Substitutions in a nanobody directed at bacterial ribosomal protein uS8

The site on uS8, a protein of the small ribosomal subunit, posed a problem of mixed chemistry. Hydrophobic side chains from a helix and neighbouring strands lay among lysines, an arginine and acidic residues, so a binder had to cover nonpolar surface without stranding a charge. All structures and outcomes below came from computer prediction, and none was confirmed by experiment.

Target sequence: MTDPIADFLTRIRNATTAQHRWVEIPASKLKARIALILKTKGYIKDFILVEDGKQGMLRLYLKYLSDGRLEFSQPHRGY

Starting nanobody: QVQLQESGGGLVQAGGSLRLSCAASERLSRFSSMGWFRQAPGREREFLAQILIKYGIPYYAESVKDRTTISRDNAKNTVYLEMNNLNADDTGIYFCAAKKGNFGPGDEEYAYWGQGTQVTVSS

Backbone model:
Amino acid sequence: MTDPIADFLTRIRNATTAQHRWVEIPASKLKARIALILKTKGYIKDFILVEDGKQGMLRLYLKYLSDGRLEFSQPHRGY
Amino acid sequence: QVQLQESGGGLVQAGGSLRLSCAASERLSRFSSMGWFRQAPGREREFLAQILIKYGIPYYAESVKDRTTISRDNAKNTVYLEMNNLNADDTGIYFCAAKKGNFGPGDEEYAYWGQGTQVTVSS
């Protein structure tokens, strides 16, 4: 299995490159903490936890500048 | 029907601490998050802290994060607020609230509210 945080950030990057409104990933405590940090620092608009009776899903609403560029051009990867 | 009951309010000396409790009438796991708000006389209701129930992840308003702790006890269906180094500006009515749905500080997303408990800070 690959690094789940790198996978999480890669999914965000891919969704922003494709200009999606949101991205949905399997939930975990660590991913929820990261999503909260991203929201608090202004890198995403918001996120929700979608209960599906099991692990659940995190849905992150992406944030773009007026010209279509992402608020930040690359997700951070532990740097 | 969901009921939230705050307790632990009252008169506190400046520089002191408070510990509030919010007992829910059903299991905490039925909520996505629970939070604490306060309202001083003549002011709008102010967000203080929120906890994502599933994971126990807290989130604090910047103004109080250095002296505030939110926690939960699933076995007692209770959420707590501890705040240290109180001053007169901390006087007000403290409300517990609960919601289902997203994790965030907005108060319009909270569907269930307690009656509130008065906290008065004296010098």
């Amino acid at each position: 299995m690959t690094d789940p945080i790198a996978d999480f950030l890669t999914r965000i990057r891919n969704a922003t490159t494709a200009q999606h409104r949101w991205v949905e990933i399997p939930a975990s405590k660590l991913k929820a903490r990261i999503a909260l940090i991203l929201k608090t620092k202004g890198y995403i608009k918001d996120f929700i936890l979608v209960e599906d009776g099991k692990q659940g899903m995190l849905r992150l609403y992406l944030k773009y500048l007026s010209d279509g560029r992402l608020e930040f051009s690359q997700p951070h990867r532990g740097y | 029907q969901v009921q939230l009951q705050e307790s632990g309010g009252g008169l506190v000396q400046a520089g002191g601490s408070l510990r509030l409790s919010c007992a829910a009438s059903e299991r905490l796991s039925r909520f996505s998050s629970m939070g604490w708000f306060r309202q001083a006389p003549g002011r709008e209701r102010e967000f203080l802290a929120q906890i994502l129930i599933k994971y126990g992840i807290p989130y604090y308003a910047e103004s109080v994060k250095d002296r505030t702790t939110i926690s939960r006890d699933n076995a007692k269906n209770t959420v707590y607020l501890e705040m240290n180094n109180l001053n007169a500006d901390d006087t007000g009515i403290y409300f517990c609230a609960a919601k289902k749905g997203n994790f965030g500080p907005g108060d319009e997303e909270y569907a269930y509210w307690g009656q509130g408990t008065q906290v008065t800070v004296s010098s």

Residues are numbered sequentially along each chain, not by an antibody scheme. At the start, the binder's CDR2 loop laid Y55, I57 and Y59 against the target's helix and the loop before it, while binder K54 paired with target E51. In CDR3, N102 and F103 met the target's strand residues I48 and F47. Each mutant was compared with the parent sequence, meaning the best design up to that point.

1. L52I/F103M/G104D was predicted to be advantageous and became the parent sequence. The binder shifted, and I52 in CDR2 settled against target F47 and L49, where leucine had made no steady contact. Position 103 exchanged packing on F47 for a backbone hydrogen bond to target R59, and D104 grazed R59 and Y61. Binder N102 left target I48, and binder K99 came near the like charge of target K39. The new hydrophobic contact may have outweighed these costs, but no substitution could be credited alone.

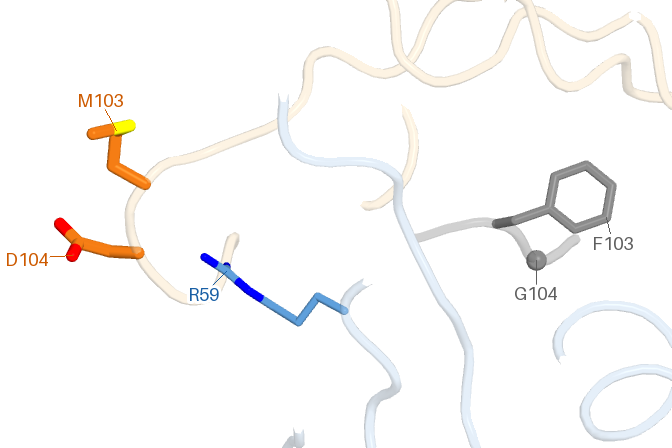
F103M and G104D near target R59, with the old binder laid onto the new pose; in close-ups, old side chains are gray, new ones orange and target residues blue. The close-ups each come from a single predicted structure, whose polar contacts are dashed; a bond that most other predictions lack is treated as absent in the text.

2. With I57E the modelled interface deteriorated sharply, and the mutant was discarded. Binder I57 had rested against K29 and R33 of the target's helix, whereas the mutant could not be placed reliably. Glutamate might seem a natural partner for two basic residues, but their long side chains also offer hydrocarbon surface, which was probably what isoleucine used.

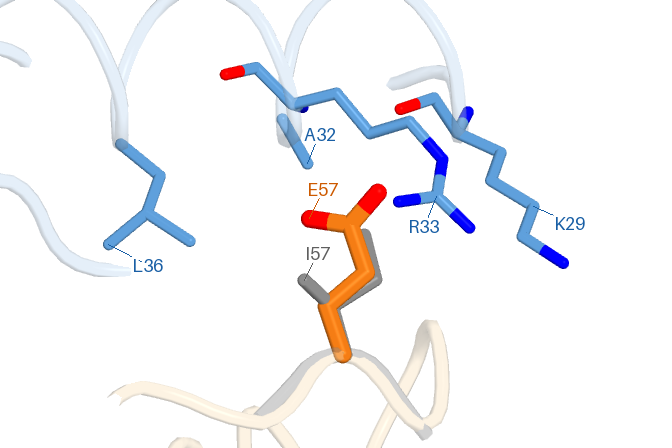
I57E laid onto the earlier pose, beside target K29, A32, R33 and L36.

3. S32M/K54T/K99D was far less likely to bind, by the model, and the parent sequence stood. Binder S32 in CDR1 had hydrogen-bonded to the backbone of target L49, while K54 and K99 had formed salt bridges with target E51 and D46. No dependable complex emerged, plausibly because the mutant removed all these polar partners and risked putting an acid beside D46.

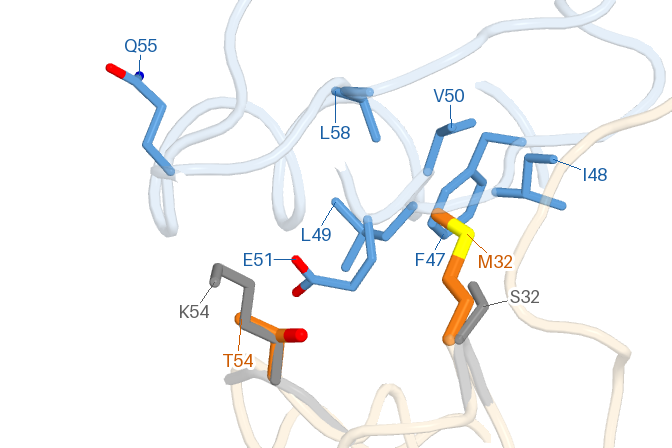
S32M and K54T laid onto the earlier pose, with target residues including L49 and E51.

4. S29D/I57T/P105A was expected to hurt badly and was not kept. Binder S29 had no steady contact to lose, but I57 had covered target K29 and R33, and P105 had leaned on target W22 and Y61. Smaller side chains offered less nonpolar surface at both places, which may explain why the model found no convincing arrangement.

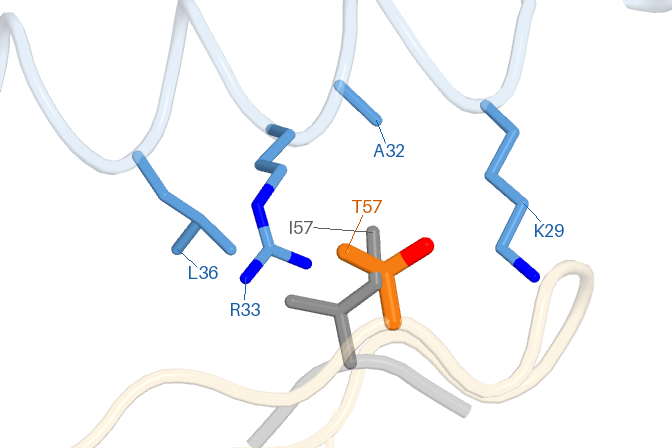
I57T beside target K29, A32, R33 and L36.

5. S32F/I57D/G106I was predicted to be severely damaging and was dropped. Its placement on the target was uncertain. Aspartate at 57 resembled the glutamate that had been harmful alone, while phenylalanine at 32 could not reproduce a serine hydroxyl's hydrogen bonding near target L49. Binder G106 had made no lasting contact, and its contribution was unknown.

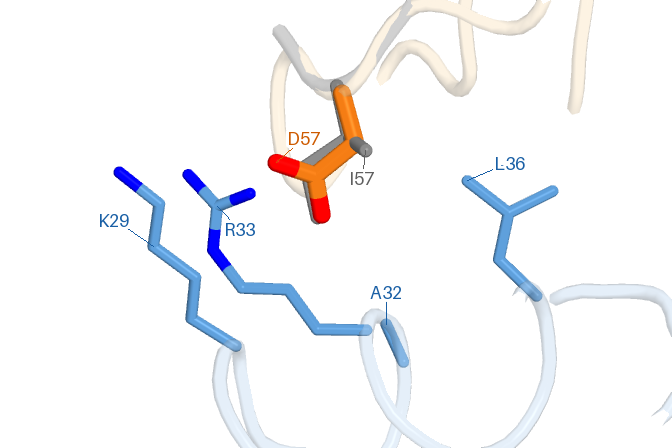
I57D laid onto the earlier pose, near target K29, A32, R33 and L36.

6. For S32Y/K54W/I57T, predicted binding fell steeply, leaving the parent sequence unchanged. Large rings replaced the binder's serine and lysine, both of which had touched target L49, and the partner of target E51 was removed. Crowding, the lost charge or the more polar residue at 57 could each have accounted for the lack of a credible complex.

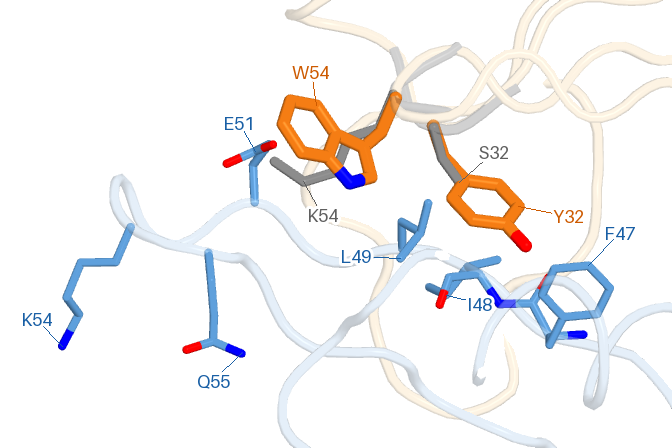
K54W and S32Y laid onto the earlier pose, with target residues including F47, I48, L49 and E51.

7. P105M improved the modelled interface and was carried forward. The CDR3 proline had lain against target W22 and Y61, whereas methionine only brushed R21 and Y61. These lighter contacts did not explain the gain. One possibility was that removing proline's backbone constraint let the loop settle more comfortably.

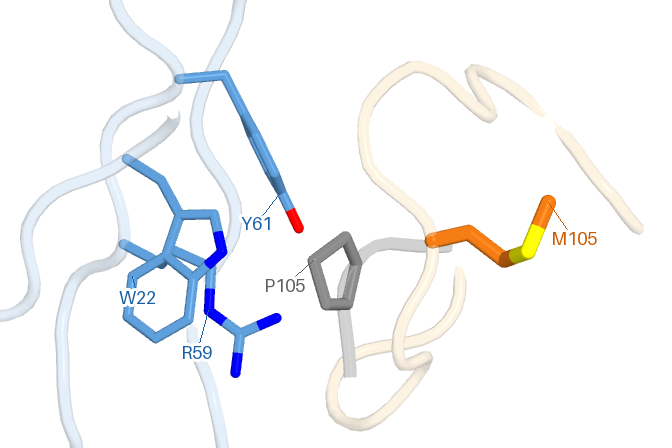
P105M near target W22, R59 and Y61.

8. Y55L/I57G/P58A was expected to hurt greatly and was set aside. Binder Y55 had spread across target S28, K29, A32 and L49 and hydrogen-bonded to the S28 backbone. Beside it, I57 had met the helix and P58 had just reached target L36. Shrinking all three probably removed too much of the CDR2 binding surface, and the model no longer located the binder with confidence.

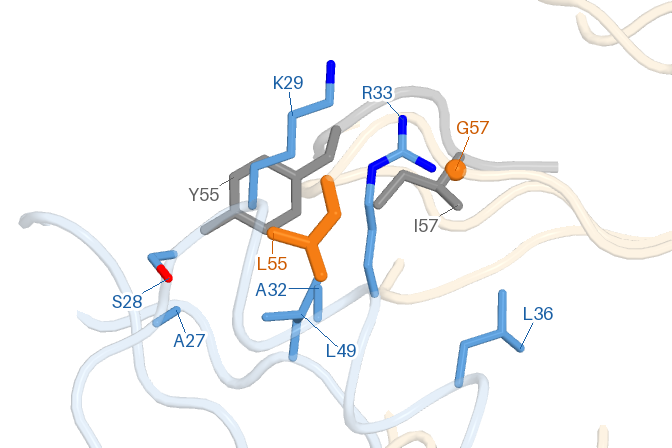
Y55L and I57G laid onto the earlier pose, with target residues including S28, K29, A32, R33 and L49.

9. By the model, S29D/Y55F/G106P was less likely to bind, so the parent sequence was retained. F55 preserved the tyrosine's packing and added target A27, and binder I57 gained target A32, but the hydrogen bond to the S28 backbone disappeared. Binder D29 lost serine's slight contact with target E51, perhaps through repulsion, while P106 lightly touched target R21 and Y61. The ring seemed sufficient to maintain a defined complex, although the decline could not be assigned to the missing hydroxyl alone.

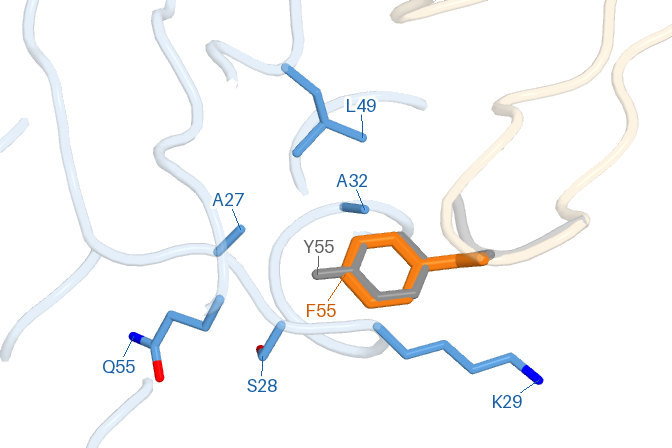
Y55F among target A27, S28, K29, A32, L49 and Q55.

10. The modelled interface deteriorated greatly with I52F/Y55R/G106M, which was rejected. No reliable placement remained. Arginine at 55 replaced the aromatic ring with a positive charge where it could be repelled by target K29. Larger residues at 52 and 106 may also have crowded target F47 and Y61, their respective neighbours in the parent sequence.

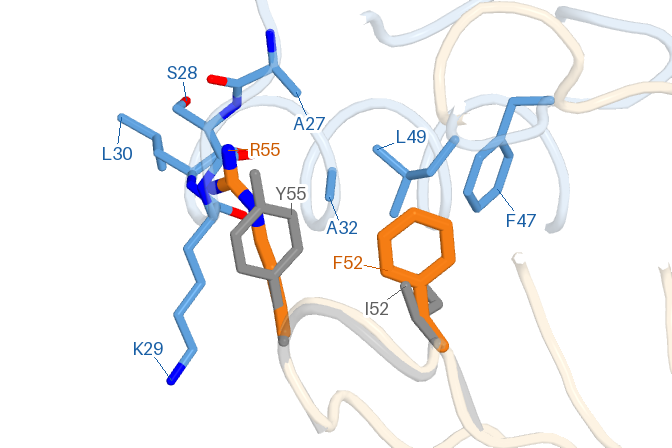
Y55R and I52F laid onto the earlier pose, with target residues including K29, A32, F47 and L49.

11. N102G/M105T was expected to help and became the new parent sequence. G102 lightly touched target D46, F47 and I48, where asparagine had no steady contact, and T105 lost methionine's slight contacts. The binder moved: I57 gained target A32, and M103 reached target L36 and made a backbone hydrogen bond to D46. Binder S32 lost its hold on target I48 and L49. Glycine may have let CDR3 approach the strand more closely, though the two substitutions were not separated.

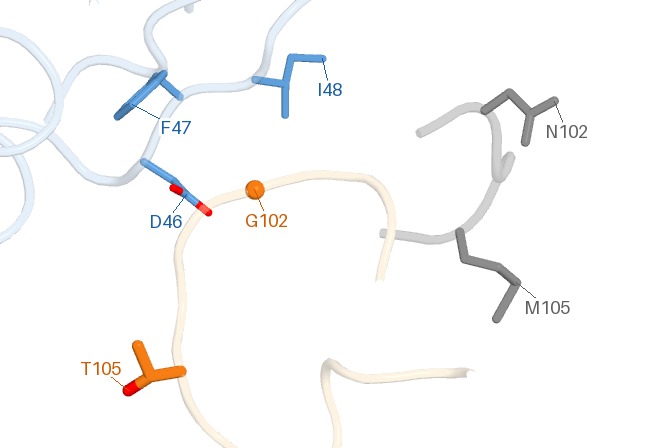
N102G and M105T with target D46, F47 and I48, the old binder laid onto the new pose.

12. I52P/Y55Q/G102K was predicted to be highly damaging and went no further. Binder Y55, which now made a backbone hydrogen bond to target K29, gave way to a polar side chain with no ring. Proline could have distorted CDR2 near target L36, F47 and L49, and lysine added length and charge beside the target's strand. The model produced no trustworthy complex to distinguish these effects.

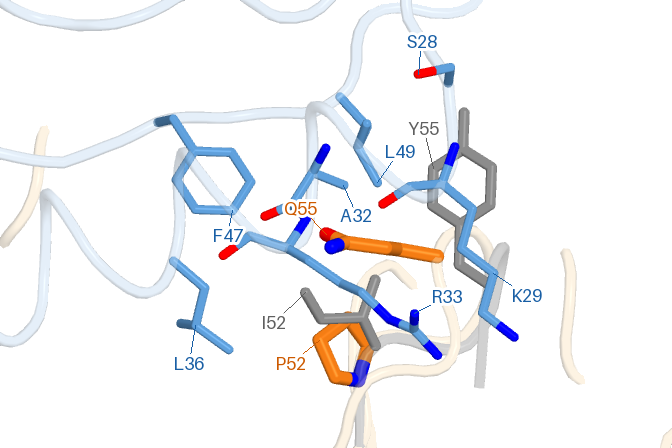
Y55Q and I52P laid onto the earlier pose, with target residues including K29, A32, L36, F47 and L49.

13. Y55V made binding far less likely in the model and was not adopted. Valine was hydrophobic but short and branched, and presumably could not span target S28, K29, A32 and L49 as tyrosine had. Since this substitution alone left the binder without a well-defined position, nonpolar character appeared insufficient at 55.

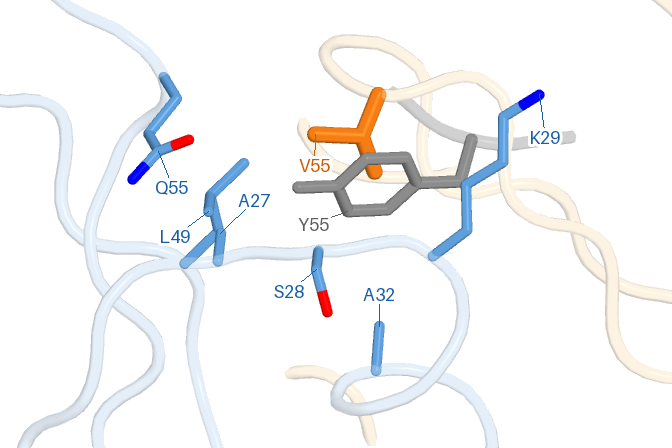
Y55V among target A27, S28, K29, A32, L49 and Q55.

14. With S33V/G102F/D107P the modelled interface improved, and this mutant replaced the parent sequence. F102 lay against target D46, I48 and Y61, where glycine had only skimmed the strand, and binder D104 gained a backbone hydrogen bond to D46. Contacts of binder K54, Y59 and M103 with target L49, T40 and L36, respectively, were lost. The added ring was the most visible explanation, but positions 33 and 107, with no steady contact before or after, may have acted through loop shape.

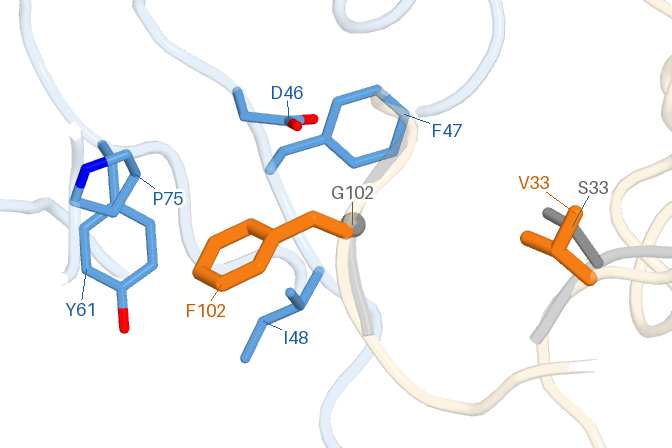
G102F and S33V with target D46, F47, I48, Y61 and P75.

15. Y55D was expected to hurt severely, and tyrosine was kept. Although target K29 offered a nearby positive charge, the mutant had no convincing placement. Aspartate probably could not replace the ring's coverage of target A32 and L49, and burying a carboxylate there would be costly.

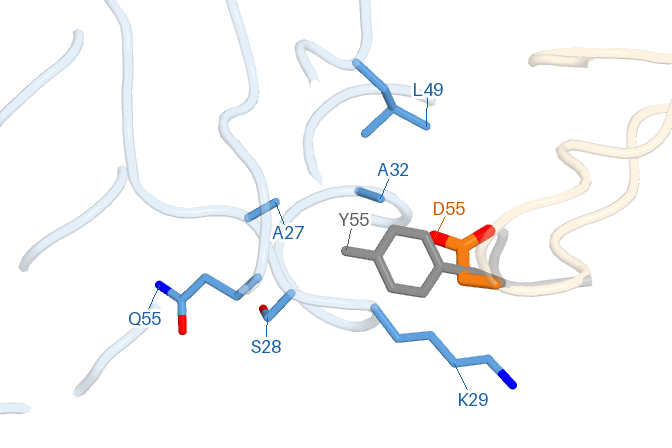
Y55D laid onto the earlier pose, among target A27, S28, K29, A32, L49 and Q55.

16. Y55R/F102V/D104L was far less likely to bind, by the model, and was discarded. It removed the binder's rings at both 55 and 102, along with the salt bridge that D104 had by then formed with target K39. Any relief of repulsion between D104 and target D46 apparently did not compensate, as the complex could no longer be modelled with confidence.

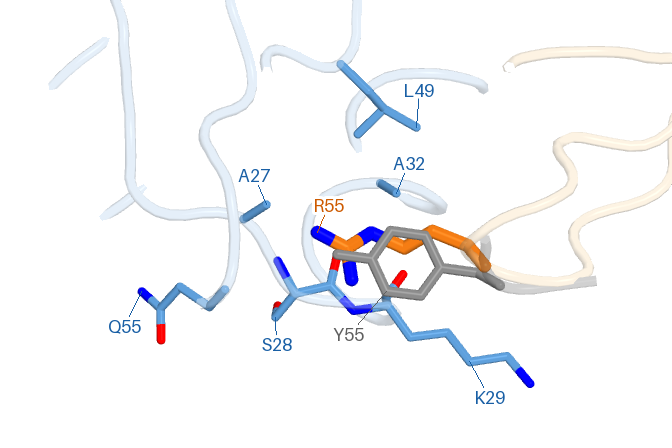
Y55R laid onto the earlier pose, among target A27, S28, K29, A32, L49 and Q55.

The best design was mutant 14, which carried S33V/L52I/N102F/F103M/G104D/P105T/D107P relative to the start. It was predicted to be far more likely to bind than the starting nanobody, and its interface was modelled with confidence.

Final nanobody: QVQLQESGGGLVQAGGSLRLSCAASERLSRFSVMGWFRQAPGREREFLAQIIIKYGIPYYAESVKDRTTISRDNAKNTVYLEMNNLNADDTGIYFCAAKKGFMDTGPEEYAYWGQGTQVTVSS

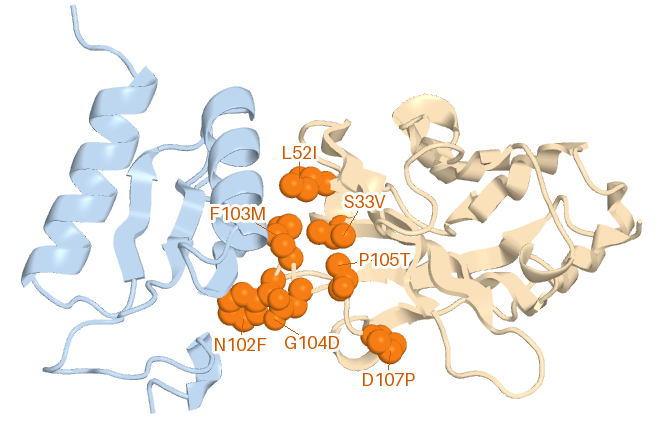
The whole final complex, with the target pale blue, the binder pale orange and side chains that differ from the start as orange spheres.

On the helix side of this target, the predictions favored a broad aromatic ring at binder position 55, preferably tyrosine, covering target S28, K29, A32 and L49. They also favored keeping the nonpolar isoleucine at 57 against target K29, A32 and R33. Single substitutions made these the best-supported preferences. Binder K54 supplied a positive partner for target E51 and a hydrogen bond to the Q55 backbone, although it was only ever replaced alongside other residues.

On the strand side, the favored CDR3 placed an aromatic residue at 102 against target I48 and Y61, methionine at 103 on target F47, and an acid at 104 paired with target K39. Both 103 and 104 made backbone hydrogen bonds to target D46. These residues arrived in combinations, so their individual worth was less certain. The predictions argued against proline at 105, against a short or charged residue at 55, and against an acid at 57, however inviting the target's nearby positive charges appeared.